# Designing a minibinder against a Neptuniibacter universal stress protein

A tyrosine sits on a helix beside a largely hydrophobic strand in this target, a universal stress protein from Neptuniibacter (possibly one domain of it). Our 63-residue minibinder starts with its third strand paired to that strand and its helix alongside. Structures here are computed, and every verdict on binding comes from a prediction of the interface, not a measurement.

Target: MFKKVLVPIDLQDPAGAKRSLTTVAEYSSDDVELHLMSVLPGYQMPMVASYFPKEAVAKALSAMKQELKTLAGNILGDREFSVEVCEGKAHQAIVKHAGEIGADLIIIGAQKHGAVEKMMLGTVTAKVTERAKCSVLVLKS

Starting binder: ELLKGLKANLKVSKDGKLRLTVSYKDKIALVFPGQDKVKKDKKEEVEEWAEKHTKLANEIFKN

Predicted starting complex, target first:
Amino acid sequence: MFKKVLVPIDLQDPAGAKRSLTTVAEYSSDDVELHLMSVLPGYQMPMVASYFPKEAVAKALSAMKQELKTLAGNILGDREFSVEVCEGKAHQAIVKHAGEIGADLIIIGAQKHGAVEKMMLGTVTAKVTERAKCSVLVLKS
Amino acid sequence: ELLKGLKANLKVSKDGKLRLTVSYKDKIALVFPGQDKVKKDKKEEVEEWAEKHTKLANEIFKN
Repeated sequence: MFKKVLVPIDLQDPAGAKRSLTTVAEYSSDDVELHLMSVLPGYQMPMVASYFPKEAVAKALSAMKQELKTLAGNILGDREFSVEVCEGKAHQAIVKHAGEIGADLIIIGAQKHGAVEKMMLGTVTAKVTERAKCSVLVLKS
Repeated sequence: ELLKGLKANLKVSKDGKLRLTVSYKDKIALVFPGQDKVKKDKKEEVEEWAEKHTKLANEIFKN
């Protein structure tokens, strides 16, 4: 069915990350390529970003990559996966990376705003579903 | 046979593309990429495309 799956992980939301990774394990067989990614937000802190030396950015990306590896390994066990950390606006980085790896599915979470808005998407998820060139599986819980 | 609680939503987005979202029990949704190859003014082609992809999502959700 799907052969190459991209799973963006928000390291600031470990509970959401666990839900996404558990769902991946349930909906994908072992022969599916799992590509995990996180995004370092360069845009949202422009004054802080201008003060970062290039070495500090590289260390932050490496630390995030290690954190993602550890989190995913704890949940996925023996399951093989790759990790990558991208810099920039989350929805742009996600769509770009999906294209670069040739992903045929992106798995991403939705945000709820009360019981009346059952399919309310967060801004990142809404923009990814609109701009992705592949299918997007949206998780609500 | 279609799963109970399966819902399909078909719309034309601002960029003119045909978009289908198939959800199951408000738990998960599969959003297909925007389709510009199906002619929007050809009702039968639109219905056939939507039906085919709804069945595909149904089979995915069964597993």

Each mutant is built from and compared with the parent, the best design so far.

## 1. Position 26

Q: Binder D26, in a loop, only grazes target K140. What follows from D to E at position 26?

A: Predicted binding is essentially unchanged, and the parent stays. E26 packs against target A115, but that contact seems to add little.

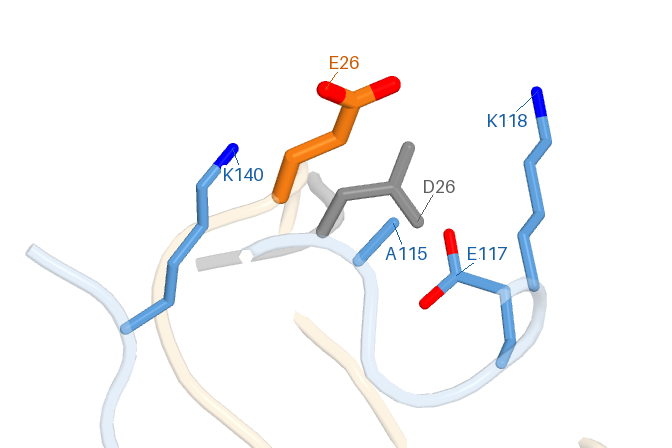
D to E at position 26 near target A115 and K140, with the old side chain gray, the new one orange and target residues blue. Only one of the repeated predictions is pictured each time, with dashes for its possible hydrogen bonds; only those that persist from model to model count as bonds in the text.

## 2. Positions 19 and 26

Q: Binder R19, on the second strand, hydrogen-bonds to the backbone of target E130, while binder D26 skims target K140. What about R to K at position 19 with D to W at position 26?

A: The pair is predicted to weaken binding greatly, leaving no reliable pose. Lysine may miss arginine's hydrogen bond, or tryptophan may crowd the loop; we cannot separate the two.

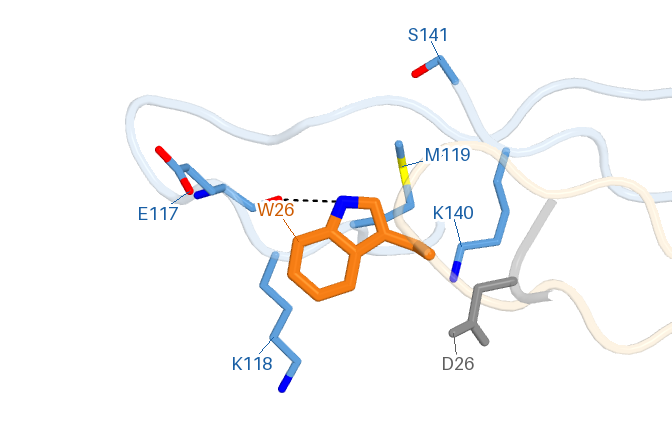
D to W at position 26, with target K118, M119 and K140.

## 3. Positions 30 and 31

Q: On the pairing strand, binder L30 rests on target L137. Binder V31 packs against target T129 and shares a backbone hydrogen bond with target V136. How do L to Q at position 30 and V to E at position 31 fare?

A: They bring a large predicted loss, with no dependable placement of the binder. Polar groups are probably costly to bury here, though either replacement could be responsible.

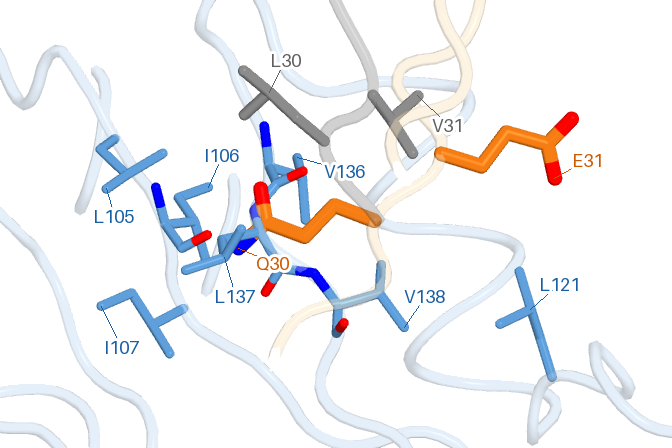
L to Q at position 30 and V to E at position 31, laid onto the parent's pose near target V136, L137 and V138.

## 4. Positions 28 and 60

Q: Binder I28, on the pairing strand, contacts target Y27 and L139. Binder I60, on the helix, contacts target M1 and F2. What do I to Y at position 28 and I to F at position 60 do?

A: The predicted gain is large, and this mutant becomes the parent. Y28 and F60 keep the old partners, F60 adds target Y27 and L137, and binder F61 now packs on those two as well. The rings plausibly fill a shared hydrophobic patch, but neither can be credited alone.

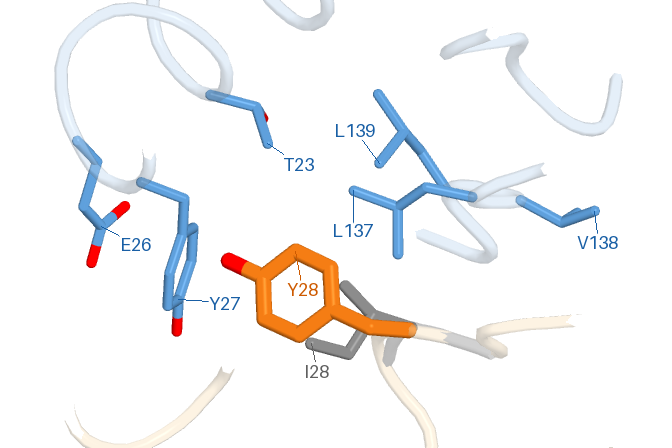
I to Y at position 28, with target Y27 and L139.

## 5. Position 30

Q: Binder L30 now lies against target F2 and L137. What happens with L to V at position 30?

A: This is predicted to weaken binding. V30 only brushes target F2 and S135 through L137. Binder F32 picks up target S135 and binder L56 picks up target F2, but these apparently cannot make up for valine's shorter reach.

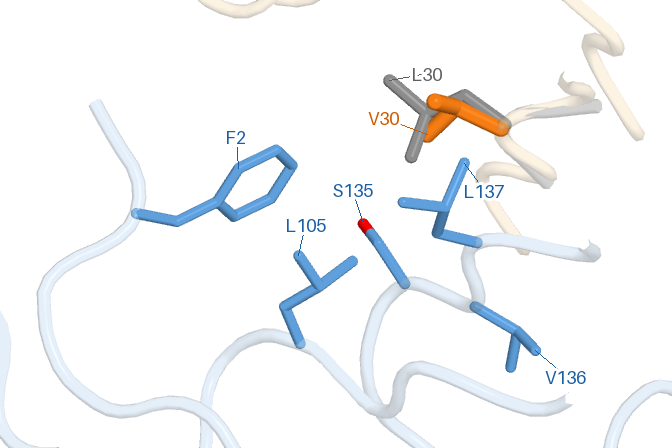
L to V at position 30, with target F2 and L137.

## 6. Positions 32 and 60

Q: Binder F32, on the pairing strand, grazes target S135, while binder F60 covers target M1, F2, Y27 and L137. What comes of F to L at position 32 and F to L at position 60?

A: The result is a predicted loss. L32 still grazes target S135, but L60 makes only light contacts. Binder L30 also loses target F2, and binder F61 loses target Y27. A smaller residue at 60 may loosen the cluster, although position 32 could contribute.

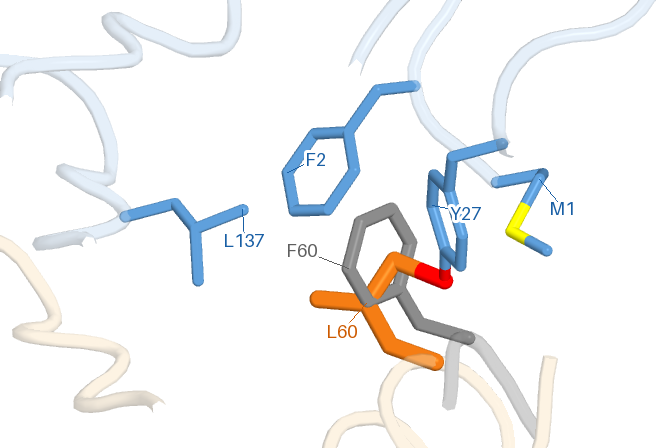
F to L at position 60, with target M1, F2, Y27 and L137.

## 7. Positions 33 and 60

Q: Binder P33 ends the pairing strand against target K133, C134 and S135, and binder F60 sits in the hydrophobic patch. What about P to K at position 33 with F to Q at position 60?

A: Predicted binding weakens sharply, and no trustworthy pose emerges. Glutamine may suit the patch poorly, and lysine may be repelled by target K133.

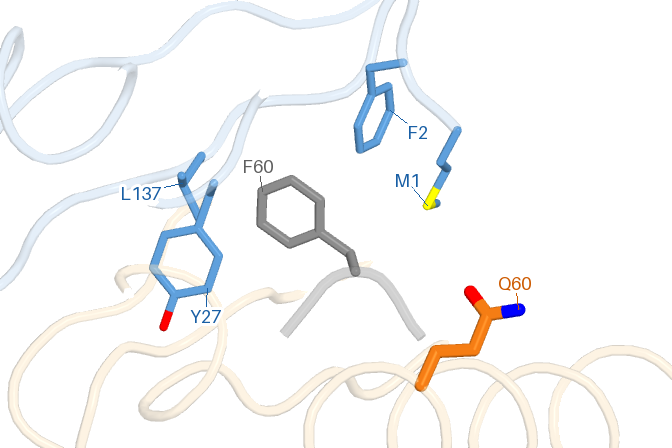
F to Q at position 60, laid onto the parent's pose near target F2, Y27 and L137.

## 8. Position 28

Q: Binder Y28 leans on target Y27 and L139. What does Y to E at position 28 do?

A: It causes a large predicted loss. The binder adopts another pose, where E28 packs on target K140 and makes both a salt bridge and a backbone hydrogen bond with it. That pairing seems a poor trade for hydrophobic packing.

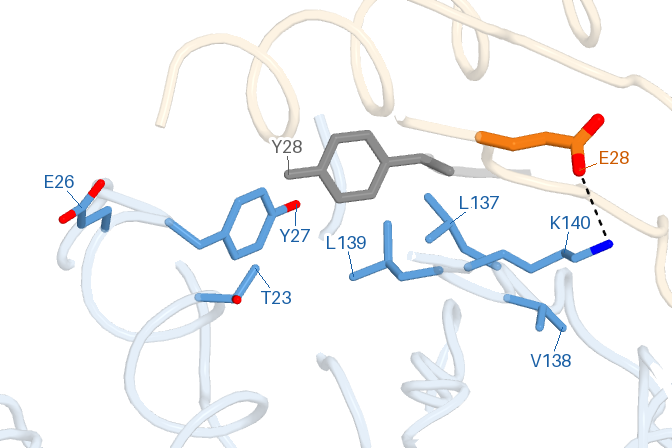
Y to E at position 28, with target Y27, L139 and K140.

## 9. Position 63

Q: The binder's last residue, N63, lightly touches target E26 and Y27. How does N to D at position 63 fare?

A: It is predicted to weaken binding greatly. D63 just grazes target E26. Repulsion between the acids is possible, but such faint contacts do not explain the size of the loss.

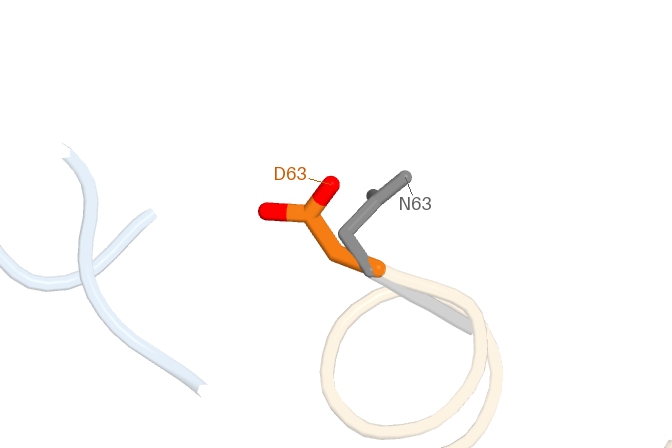
N to D at position 63, with no target residue near enough to draw.

## 10. Position 30

Q: Binder L30 packs against target F2 and L137. What follows from L to Y at position 30?

A: The prediction is a loss, with a changed pose. Y30 meets target M119 and K140 and makes a backbone hydrogen bond to target V138. Taken with valine's result, this suggests a space sized for leucine.

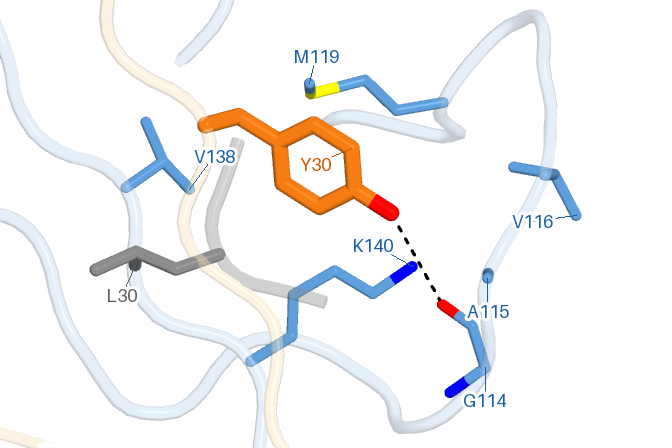
L to Y at position 30, with the parent laid onto the new pose near target M119, V138 and K140.

## 11. Position 19

Q: In this parent, binder R19 only brushes target T129 and E130. What about R to P at position 19?

A: A large predicted loss follows. P19 has no lasting target contact, binder L56 loses target M1, and binder F60 gains target L105. Proline lacks a backbone NH and may distort the second strand, though losing arginine itself could also matter.

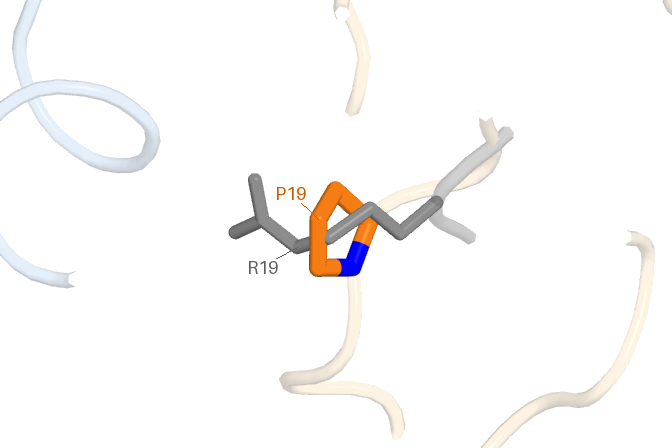
R to P at position 19, with the parent laid onto the new pose and no target residue near enough to draw.

## 12. Position 31

Q: Binder V31 packs on target T129 and pairs with the backbone of target V136. What does V to I at position 31 do?

A: It is predicted to strengthen binding, and this mutant becomes the parent. I31 has the same partners. Isoleucine keeps the branched shape that suits strands, and its extra carbon probably fills the space better.

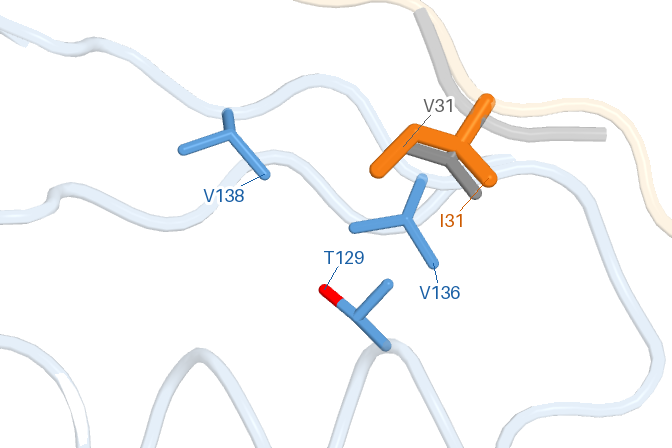
V to I at position 31, with target T129, V136 and V138.

## 13. Position 32

Q: Binder F32 makes glancing contact with target F2 and S135. What happens with F to Y at position 32?

A: Predicted binding weakens greatly. In a different pose, Y32 takes the contacts with target T129 and V136 that binder I31 had. The added hydroxyl may fit poorly in the original arrangement, shifting the strand pairing.

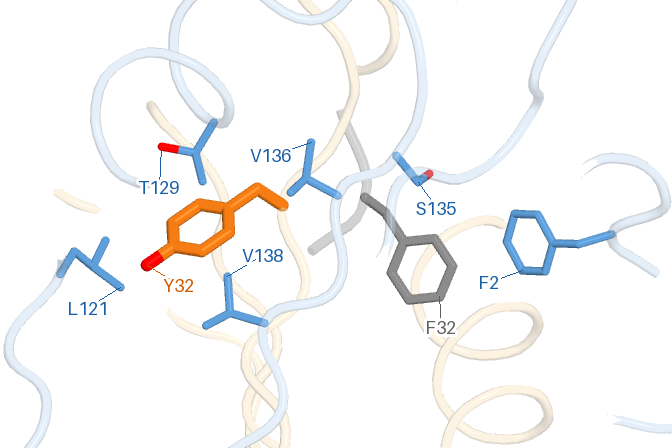
F to Y at position 32, with target T129, S135 and V136.

## 14. Position 61

Q: Binder F61, on the helix, packs against target Y27 and L137. How does F to Y at position 61 fare?

A: It gives a predicted loss. Y61 leaves target Y27 and only skims target L137, while binder F32 gains target M1. The hydroxyl probably keeps the ring from settling into the patch.

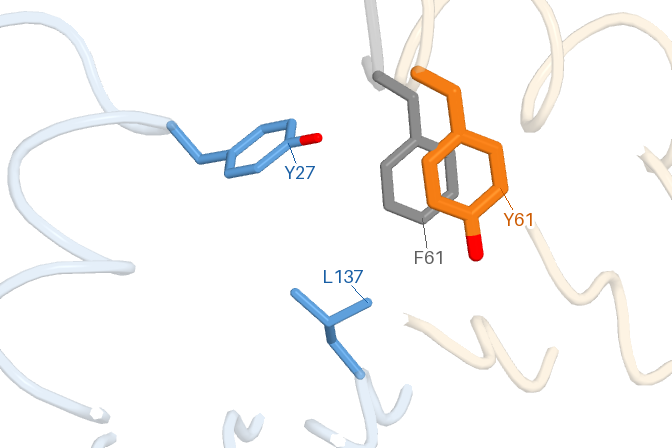
F to Y at position 61, with target Y27 and L137.

## 15. Positions 31 and 61

Q: Binder I31 contacts target T129 and V136, and binder F61 contacts target Y27 and L137. What comes of I to T at position 31 with F to I at position 61?

A: The predicted loss is large. T31 keeps its partners, but I61 holds no steady contact. Binder F60 loses target Y27, while binder P33 picks up target K133 and S135. The missing ring is a likely cause, though threonine's polarity may also count.

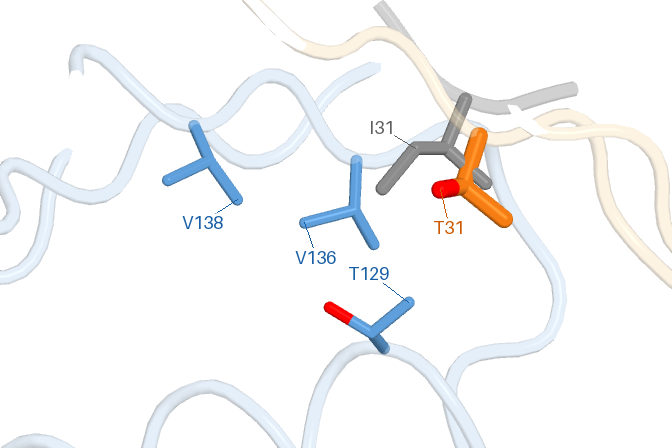
I to T at position 31, with target T129, V136 and V138.

## 16. Positions 56 and 60

Q: On the helix, binder L56 touches target M1, and binder F60 spans target M1, F2, Y27 and L137. What about L to K at position 56 with F to R at position 60?

A: Together they are predicted to weaken binding severely, with no credible pose. A hydrophobic surface probably cannot compensate for burying these charges.

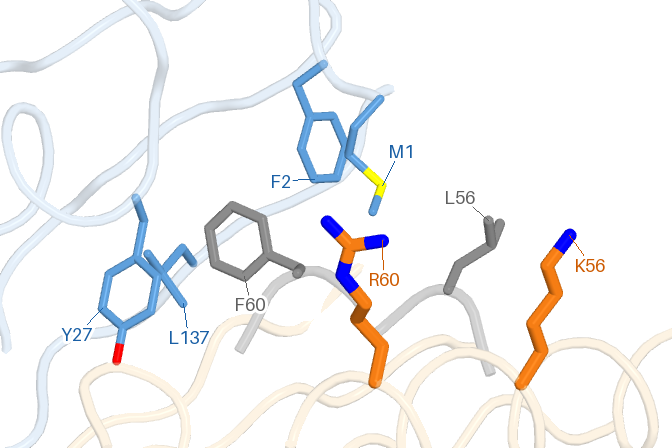
L to K at position 56 and F to R at position 60, laid onto the parent's pose near target M1, F2, Y27 and L137.

## The best design

Mutant 12 is best overall, with a confidently modelled interface and a large predicted gain over the start. It carries I to Y at position 28, V to I at position 31 and I to F at position 60.

Best binder: ELLKGLKANLKVSKDGKLRLTVSYKDKYALIFPGQDKVKKDKKEEVEEWAEKHTKLANEFFKN

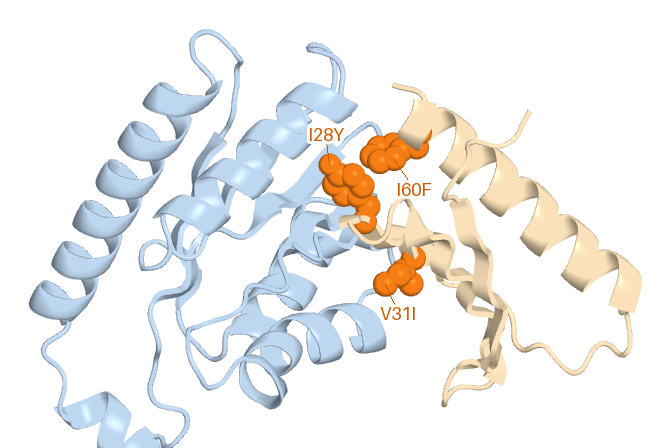
The whole complex, with the target pale blue, the binder pale orange and side chains that differ from the start as orange spheres.

## What this target wants

The predictions favor a paired strand, with binder K27, A29 and I31 hydrogen-bonded to the backbone of target K140, V138 and V136. Binder R19 reaches the backbone of target T129, and binder P33 rests on target C134.

They also favor hydrophobic cover over target M1, F2, Y27, L137 and L139. On the binder, that means tyrosine at 28, leucine at 30 and 56, and phenylalanine at 60 and 61, with isoleucine at 31 against target T129. The evidence for 33, 56 and 60 comes only from paired replacements.

The predictions argue against charged or polar replacements in this patch, resizing binder L30, and adding a hydroxyl to binder F32 or F61. Avoid proline at 19 and aspartate at 63 too, even though those positions make little contact.